The target was the Phage protein F-like protein from Acidaminococcus.

Target sequence: MTSTSLTWQRSNRLGAHWYIWRAVGDARTRHSHEKIEGVLVNWNHPPAPEDLFPIPNADGKPRRNTLGHYHAGCCPNCRCYPEPVIDLDQVTFPARIYMGNRIQTIREKEFERMM

Starting minibinder: SEEERKLAFVDEVVKEQFARYKKIFKRKLKRLGPSEKTKERLEKEFDKLKEKVRKAVREIAKKDPKIPYSELSFDITEKLVSEMKKLVKKVKNQ

Computed backbone of the complex, before any changes:
């Protein structure tokens, strides 16, 4: 497991305050990571993927989220990575974005003003 | 080994990101409207970027065994965007 704090600093120096949550899709990809794939995330506001995309336990008991809020690549055994937004063409609009502790939809002009 | 895991990660990210940036590159070319001959030539040049970037970032991973995975993925994105911009500039300068 590796820290993303250096990447956060690098991204900030380039003025790239947003990244796209990317997951390497294979059979081992966690449900939450599969669902959050493609979401715009601000480096200052890490999401809690398991809270956003919960899966109930097979036995019906409530699932406790022990991972909390974290950036792409910070979870143990995670094959996720942050793709920094350097060029607006990297994003297909309308896009999903993590704001206000939920997933919202944003249009290009709105996102461009936030960059 | 950890090195093998990092190199496998690089290979997977390059594969996924190259596919995404090829689509972006094709859209940029469509907007610029070069001749079909120029379009075909530049797409062939773009296709060579997959192995070029993969080799370059694999070498970075080998030389820095403590480099974070997120830095490797950042390097891939930055290199692909940079090279794509160089190719787009060739259309504008024709």
């Amino acid at each position: 497991m590796t820290s993303t704090s250096l990447t956060w600093q690098r991204s900030n120096r380039l003025g790239a305050h947003w990244y796209i949550w990317r997951a390497v899709g294979d059979a081992r990809t966690r449900h939450s990571h599969e669902k959050i794939e493609g979401v715009l995330v601000n480096w200052n506001h890490p999401p809690a993927p398991e809270d956003l995309f919960p899966i109930p336990n097979a036995d019906g008991k409530p699932r406790r989220n022990t991972l909390g809020h974290y950036h792409a690549g910070c979870c143990p055994n995670c094959r996720c990575y942050p793709e920094p937004v350097i060029d607006l063409d990297q994003v297909t609009f309308p896009a999903r974005i993590y704001m206000g502790n939920r997933i919202q939809t944003i249009r290009e002009k709105e996102f461009e003003r936030m960059m | 080994s950890e090195e093998e895991r990092k190199l496998a990660f690089v290979d997977e990210v390059v594969k996924e990101q190259f596919a995404r940036y090829k689509k972006i590159f094709k859209r940029k070319l469509k907007r610029l409207g070069p001749s079909e001959k120029t379009k075909e030539r530049l797409e062939k040049e773009f296709d060579k970027l997959k192995e070029k970037v993969r080799k370059a970032v694999r070498e970075i991973a080998k030389k820095d065994p403590k480099i974070p995975y997120s830095e490797l993925s950042f390097d891939i994105t930055e290199k692909l965007v940079s090279e794509m911009k160089k190719l787009v500039k060739k259309v504008k300068n024709q």

All structures and changes in binding described here came from computer prediction, and none was measured in the laboratory.

The variant bearing E12P and R27K, both in the binder's first helix, was predicted to engage the target less tightly than the starting design, which remained the incumbent. Glu12 had rested against target Val24 and formed a salt bridge with target Arg79, whereas proline only grazed Arg79. Position 27 lost a faint touch on target Asp89. Proline carries no charge and disrupts helical hydrogen bonding, making it the likelier cause, although the swaps were made together.

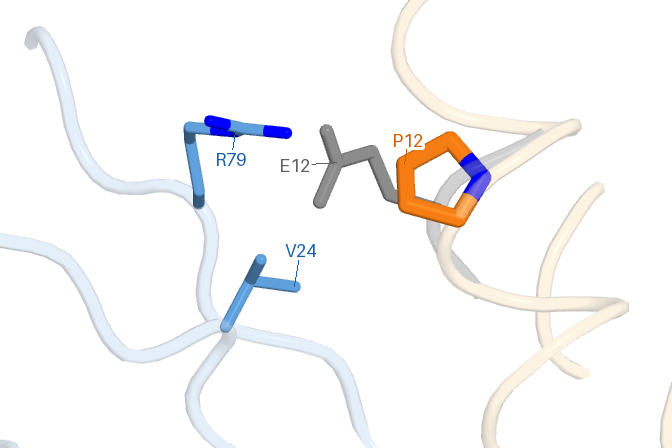
E12P beside target Val24 and Arg79, with the old side chain gray, the new one orange and the target's residues blue. Dashes in these pictures mark polar contacts in a single prediction; some don't hold up in repeat predictions, and the text doesn't count them.

With P68N and E78D, predicted binding weakened greatly. Pro68, in the loop before the binder's third helix, had lain against target Ser3 and Leu6, and asparagine kept only Ser3. Within that helix, the shorter Asp78 lacked the salt bridge that Glu78 had made to target Arg10. Binder Ser70 and Glu71 also lost hydrogen bonds to target Thr7. Removing a rigid proline may have loosened this end of the helix, but neither swap was tested alone.

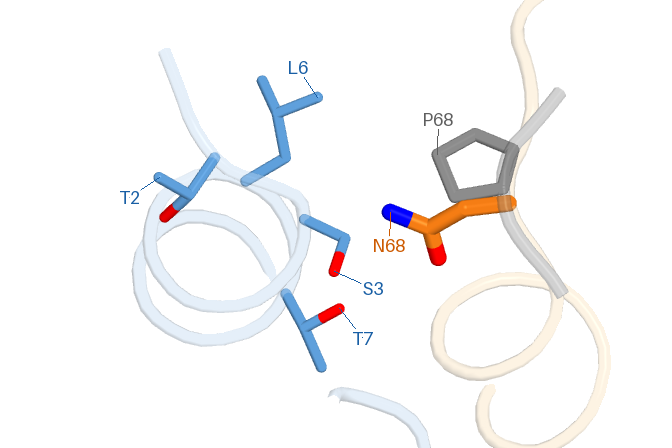
P68N near target Thr2, Ser3, Leu6 and Thr7.

Introducing F9W and R20Y into the first helix brought a steep decline in predicted binding. Trp9 met target Tyr81 as phenylalanine had. Tyr20 stayed against target Arg22 and added a hydrogen bond to the backbone of target Gln90, but gave up the arginine's salt bridge to target Glu37. Meanwhile binder Gln17 lost its hold on target Glu83, and binder Ile24 left target Asp89. The bulkier rings may have shifted how the helix sat.

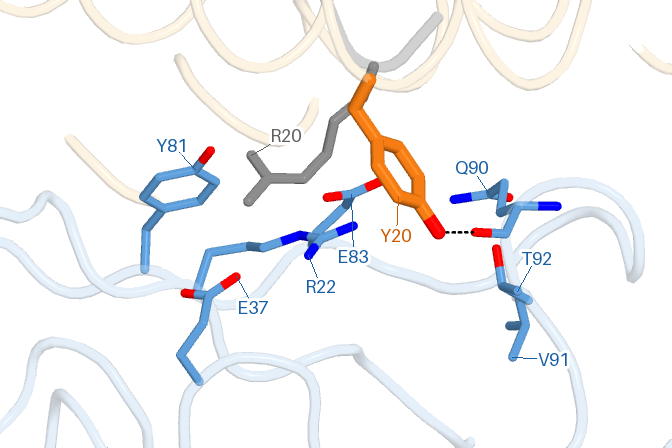
R20Y among target residues including Arg22, Glu37 and Gln90.

The binder carrying R31K was expected to hold the target about as tightly as the incumbent did, and the swap was not kept. Arg31, far along the first helix, had formed a salt bridge with target Asp89, while lysine found no stable partner. That bridge was apparently dispensable, perhaps because binder Lys28 already paired with the same aspartate.

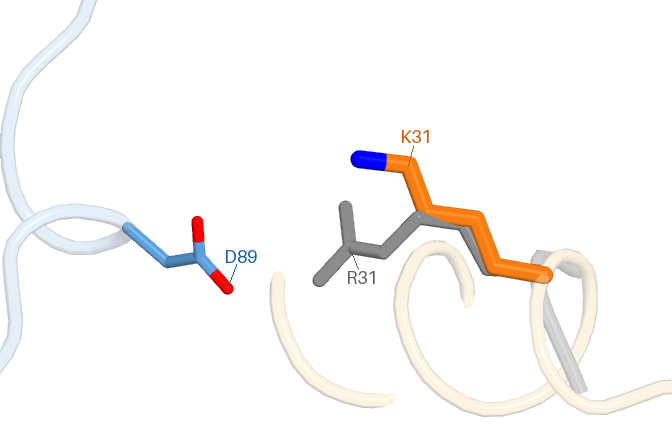
R31K next to target Asp89.

With E16W, modelled binding held steady, and the incumbent stayed. Glu16, in the first helix, had only brushed target Ala23, Val24, Gly25 and Tyr81. Tryptophan, for all its size, merely brushed Tyr81. A large nonpolar ring helps chiefly when it can be buried, and this one seemed to find no pocket.

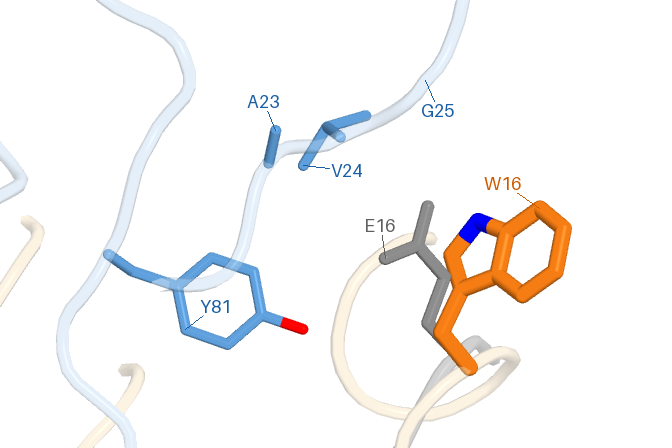
E16W near target Ala23, Val24, Gly25 and Tyr81.

Pairing E12D with V13T in the first helix produced a decline in computed binding. Asp12 preserved the salt bridge to target Arg79 but, being shorter than glutamate, no longer lay against target Val24. Thr13 still touched target Tyr81, with a hydroxyl in place of one of valine's methyl groups. Both swaps reduced nonpolar surface, which may have mattered more than preserving the charge.

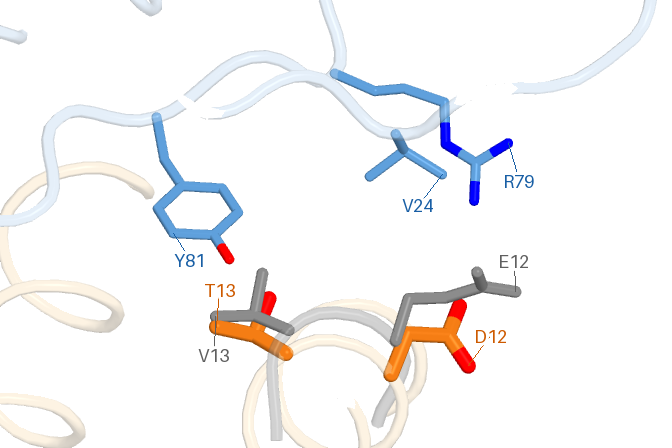
E12D and V13T facing target Val24, Arg79 and Tyr81.

The variant with V13F and E16Y was predicted to grip the target far less tightly than the incumbent. Phe13 took over valine's contact with target Tyr81, and Tyr16 gained a hydrogen bond to the backbone of target Ala23. Their neighbours in the first helix fared badly, however: Phe9 came away from target Tyr81, Glu12 from target Val24, and Gln17 fitted less closely against target Glu83. Since position 16 had tolerated tryptophan, crowding at position 13 was a plausible, though unproven, explanation.

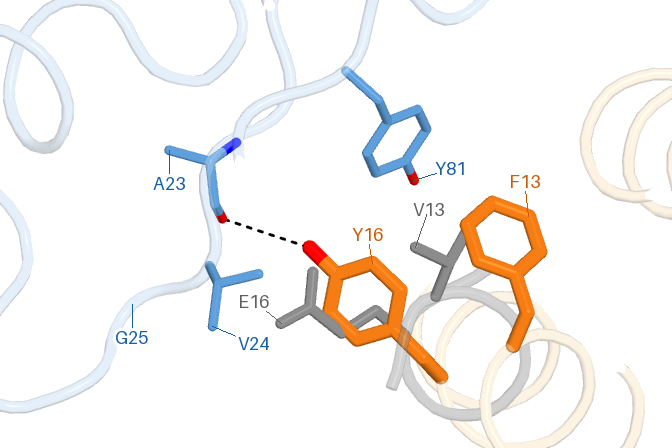
E16Y and V13F beside target Ala23, Val24, Gly25 and Tyr81.

With F74D, in the third helix, predicted binding weakened. The phenylalanine ring had nestled among Thr7, Arg10, Ser11 and Leu14 of a target helix and Pro84 of a target strand. Aspartate reached only Leu14 and Pro84, and binder Ser70 and Glu71 lost interactions with Thr7. A small charged group was probably a poor filling for this partly nonpolar site, even with Arg10 nearby.

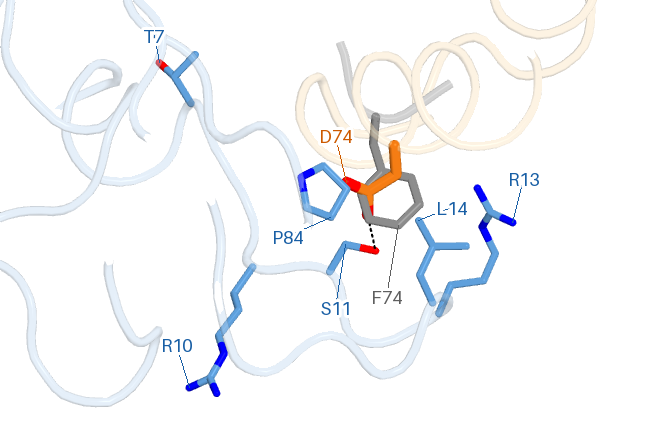
F74D amid target Thr7, Arg10, Ser11, Arg13, Leu14 and Pro84.

Introducing K28F led to a large drop in modelled binding. From the first helix, Lys28 had formed salt bridges with target Asp87 and Asp89 and had lain along the latter. Phenylalanine made no lasting contact with the target. This acidic patch evidently suited a flexible, positively charged side chain, and the lysine appeared to matter much more than binder Arg31 had.

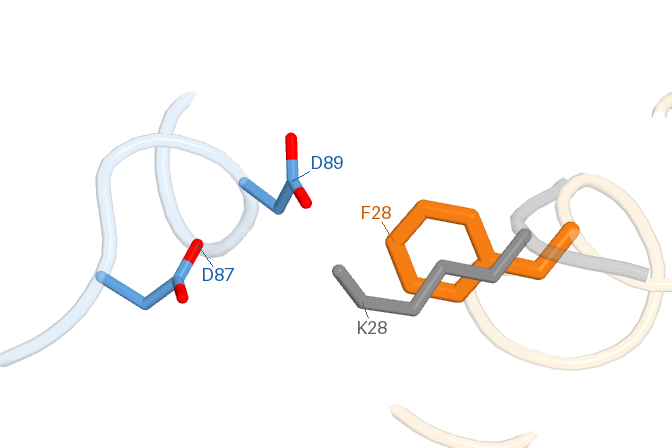
K28F opposite target Asp87 and Asp89.

The binder bearing Y21E was computed to engage the target about as tightly as the incumbent, and it was set aside. Tyr21, midway along the first helix, had made hydrogen bonds to target Glu83 and Gln90. Glutamate lost these and placed its negative charge near that of Glu83. However, binder Arg20 traded its salt bridge with target Glu37 for one with Glu83 and gained a hydrogen bond to target Tyr81. This rearrangement may have offset the loss.

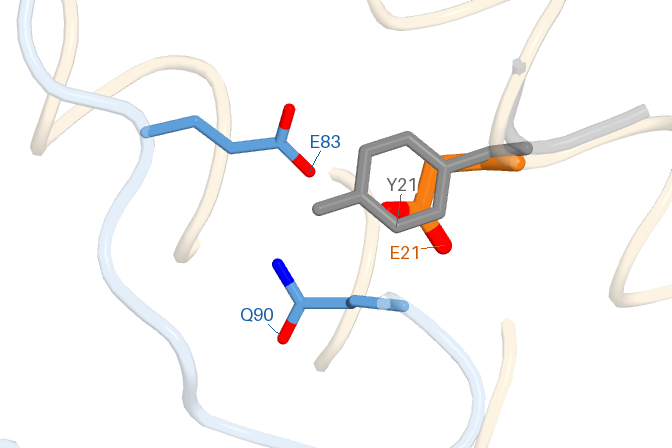
Y21E near target Glu83 and Gln90.

With S73G, predicted binding improved, and this variant became the incumbent. Ser73, in the third helix, had pressed against target Tyr81, which glycine scarcely touched. Binder Phe9 moved from Tyr81 to target Arg79, binder Tyr69 also settled against Arg79, and binder Tyr21 drew closer to target Glu83. Binder Gln17 lost its hydrogen bond to Tyr81 and its close fit with Glu83. Glycine usually destabilizes a helix, but here removing the side chain may have let the surrounding residues seat better.

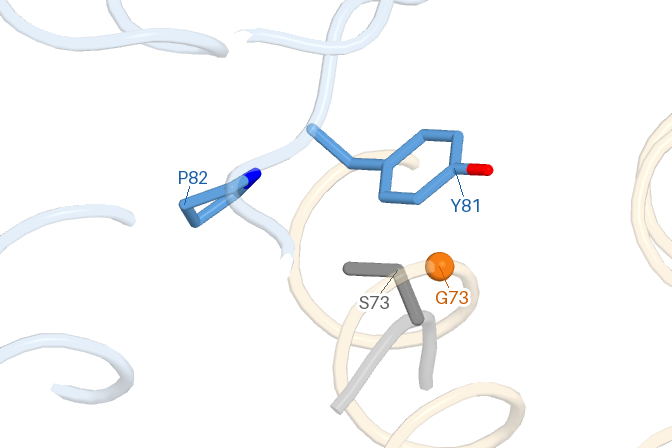
S73G beside target Tyr81 and Pro82.

Adding K79R to the new incumbent gave no real shift in expected binding, and the swap was dropped. Neither lysine nor arginine at this position in the third helix made a persistent contact with the target. Exchanging one positive side chain for another away from the interface would be expected to do little.

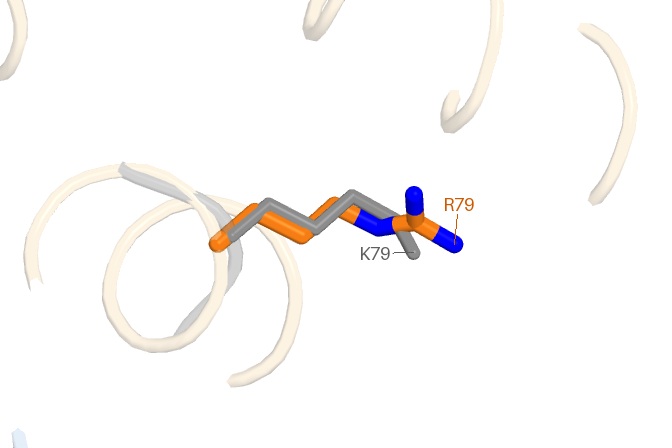
K79R, with no target residue close enough to be drawn.

The variant carrying R27K alone was predicted to bind about as tightly as the incumbent and was not retained. Arg27, in the first helix, had just skimmed target Asp89, and lysine made no regular contact. Although the background now included Gly73, this result supported the inference that proline had caused the earlier decline with E12P and R27K.

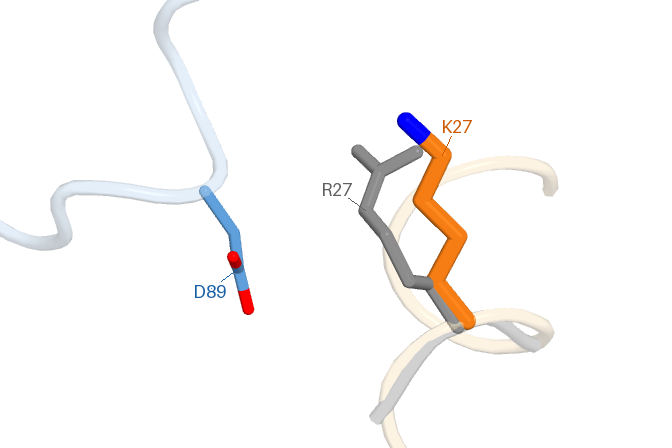
R27K near target Asp89.

With V13K and R20E, both in the first helix, computed binding weakened. Lys13 kept valine's contact with target Tyr81, reached target Val24 and made a hydrogen bond to the backbone of target Ala23. Binder Glu12, however, lost both Val24 and its salt bridge to target Arg79. Glu20 lost the arginine's contacts with target Arg22 and Glu37 and found no replacement, even though the swap removed a like-charge pairing with Arg22. Either swap could have been responsible.

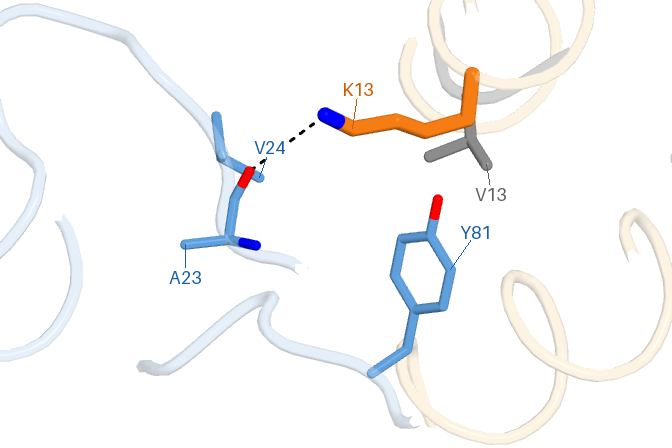
V13K beside target Ala23, Val24 and Tyr81.

Introducing E78A and K85Q into the third helix yielded an improvement in predicted binding, and both joined Gly73 in the incumbent. Glu78 had formed a salt bridge with target Arg10 and touched target Leu14, whereas alanine only skirted Leu14 and target Pro84. Lys85 had hardly met target Ile86, but glutamine lay against it and made a hydrogen bond to target Asp87. Binder Phe9 returned to target Tyr81, and binder Gln17 regained its hydrogen bond to that tyrosine.

The glutamine's new contacts and alanine's preference for helices may both have helped, and the credit could not be divided. The salt bridge from position 78 was evidently not essential, so its loss alone was unlikely to explain the earlier result with P68N and E78D.

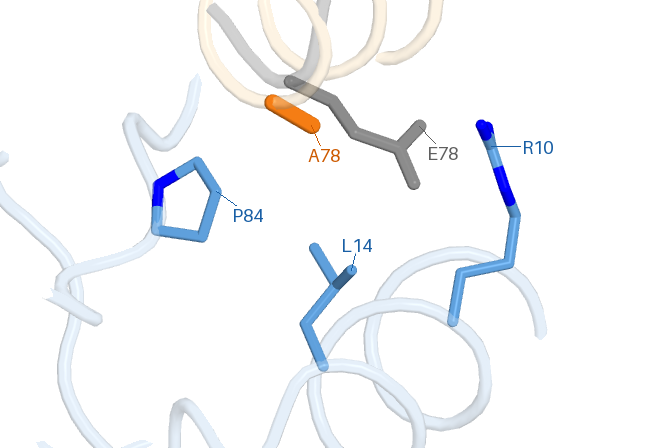
E78A near target Arg10, Leu14 and Pro84.

The binder bearing Q17L and F74L was modelled as holding the target less tightly than the incumbent. In the first helix, Leu17 touched target Tyr81 but could not reproduce glutamine's hydrogen bonds to Tyr81 and Glu83. In the third, Leu74 kept most of phenylalanine's contacts but lost target Pro82. Binder Gln85 also lost its hydrogen bond to target Asp87. The missing polar bonds, the smaller side chain at position 74, or both may have accounted for the decline.

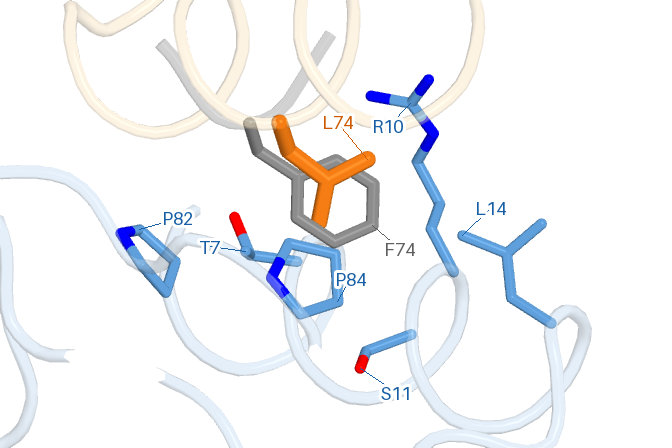
F74L among target Thr7, Arg10, Ser11, Leu14, Pro82 and Pro84.

With K66R and E71D, predicted binding held steady, and neither swap was kept. Position 66, in a binder loop, had no consistent target contact with either side chain. In the third helix, Asp71 lay less closely against target Arg10 than glutamate had, but preserved the salt bridge to it and the hydrogen bond to target Thr7. The acidic group seemed to matter more here than the length of the side chain.

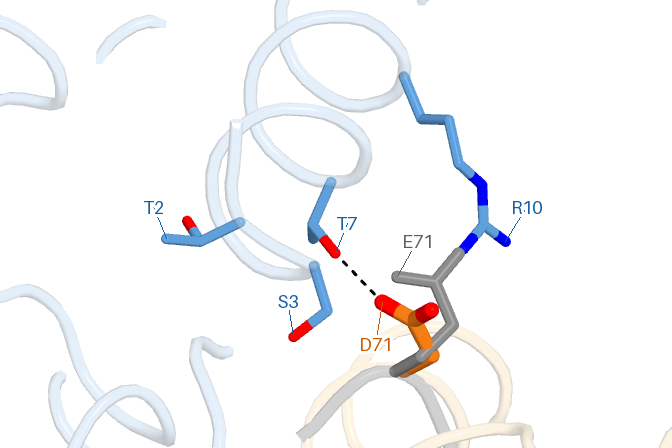
E71D near target Thr2, Ser3, Thr7 and Arg10.

The best design overall carried S73G, E78A and K85Q. It was predicted to bind far better than the starting design, with a confidently modelled interface.

Final sequence: SEEERKLAFVDEVVKEQFARYKKIFKRKLKRLGPSEKTKERLEKEFDKLKEKVRKAVREIAKKDPKIPYSELGFDITAKLVSEMQKLVKKVKNQ

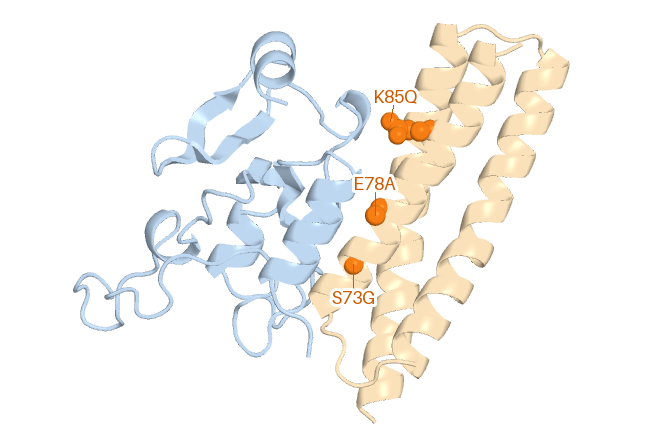
The whole final complex, with the target pale blue, the binder pale orange and the side chains that differ from the start as orange spheres.

The predictions favored a binder that laid its first and third helices across the target stretch from Arg79 to Gln90, with the third also meeting the target helix around Arg10. The clearest evidence came from single swaps. These favored a positive side chain at binder position 28, facing target Asp87 and Asp89; a large nonpolar ring at 74, between the target helix and Pro84; and glycine over serine at 73, beside target Tyr81.

Paired swaps gave more tentative support to keeping binder Phe9 and the compact Val13 against target Tyr81, Gln17 bonded to target Tyr81 and Glu83, and Glu12, Arg20 and Pro68 unchanged. They also favored alanine at binder position 78 together with glutamine at 85, next to target Ile86 and Asp87. Either acid served at binder position 71, where it joined Asp75 in pairing with target Arg10. Binder positions 16, 21, 27, 31, 66 and 79 tolerated at least one substitution without predicted gain.

The predictions argued against an aromatic ring in place of binder Lys28, a small acid in place of Phe74, proline within the first helix, and bulkier pairs of side chains along that helix's binding face. New contacts made by a swapped residue often failed to improve predicted binding when its neighbours lost theirs.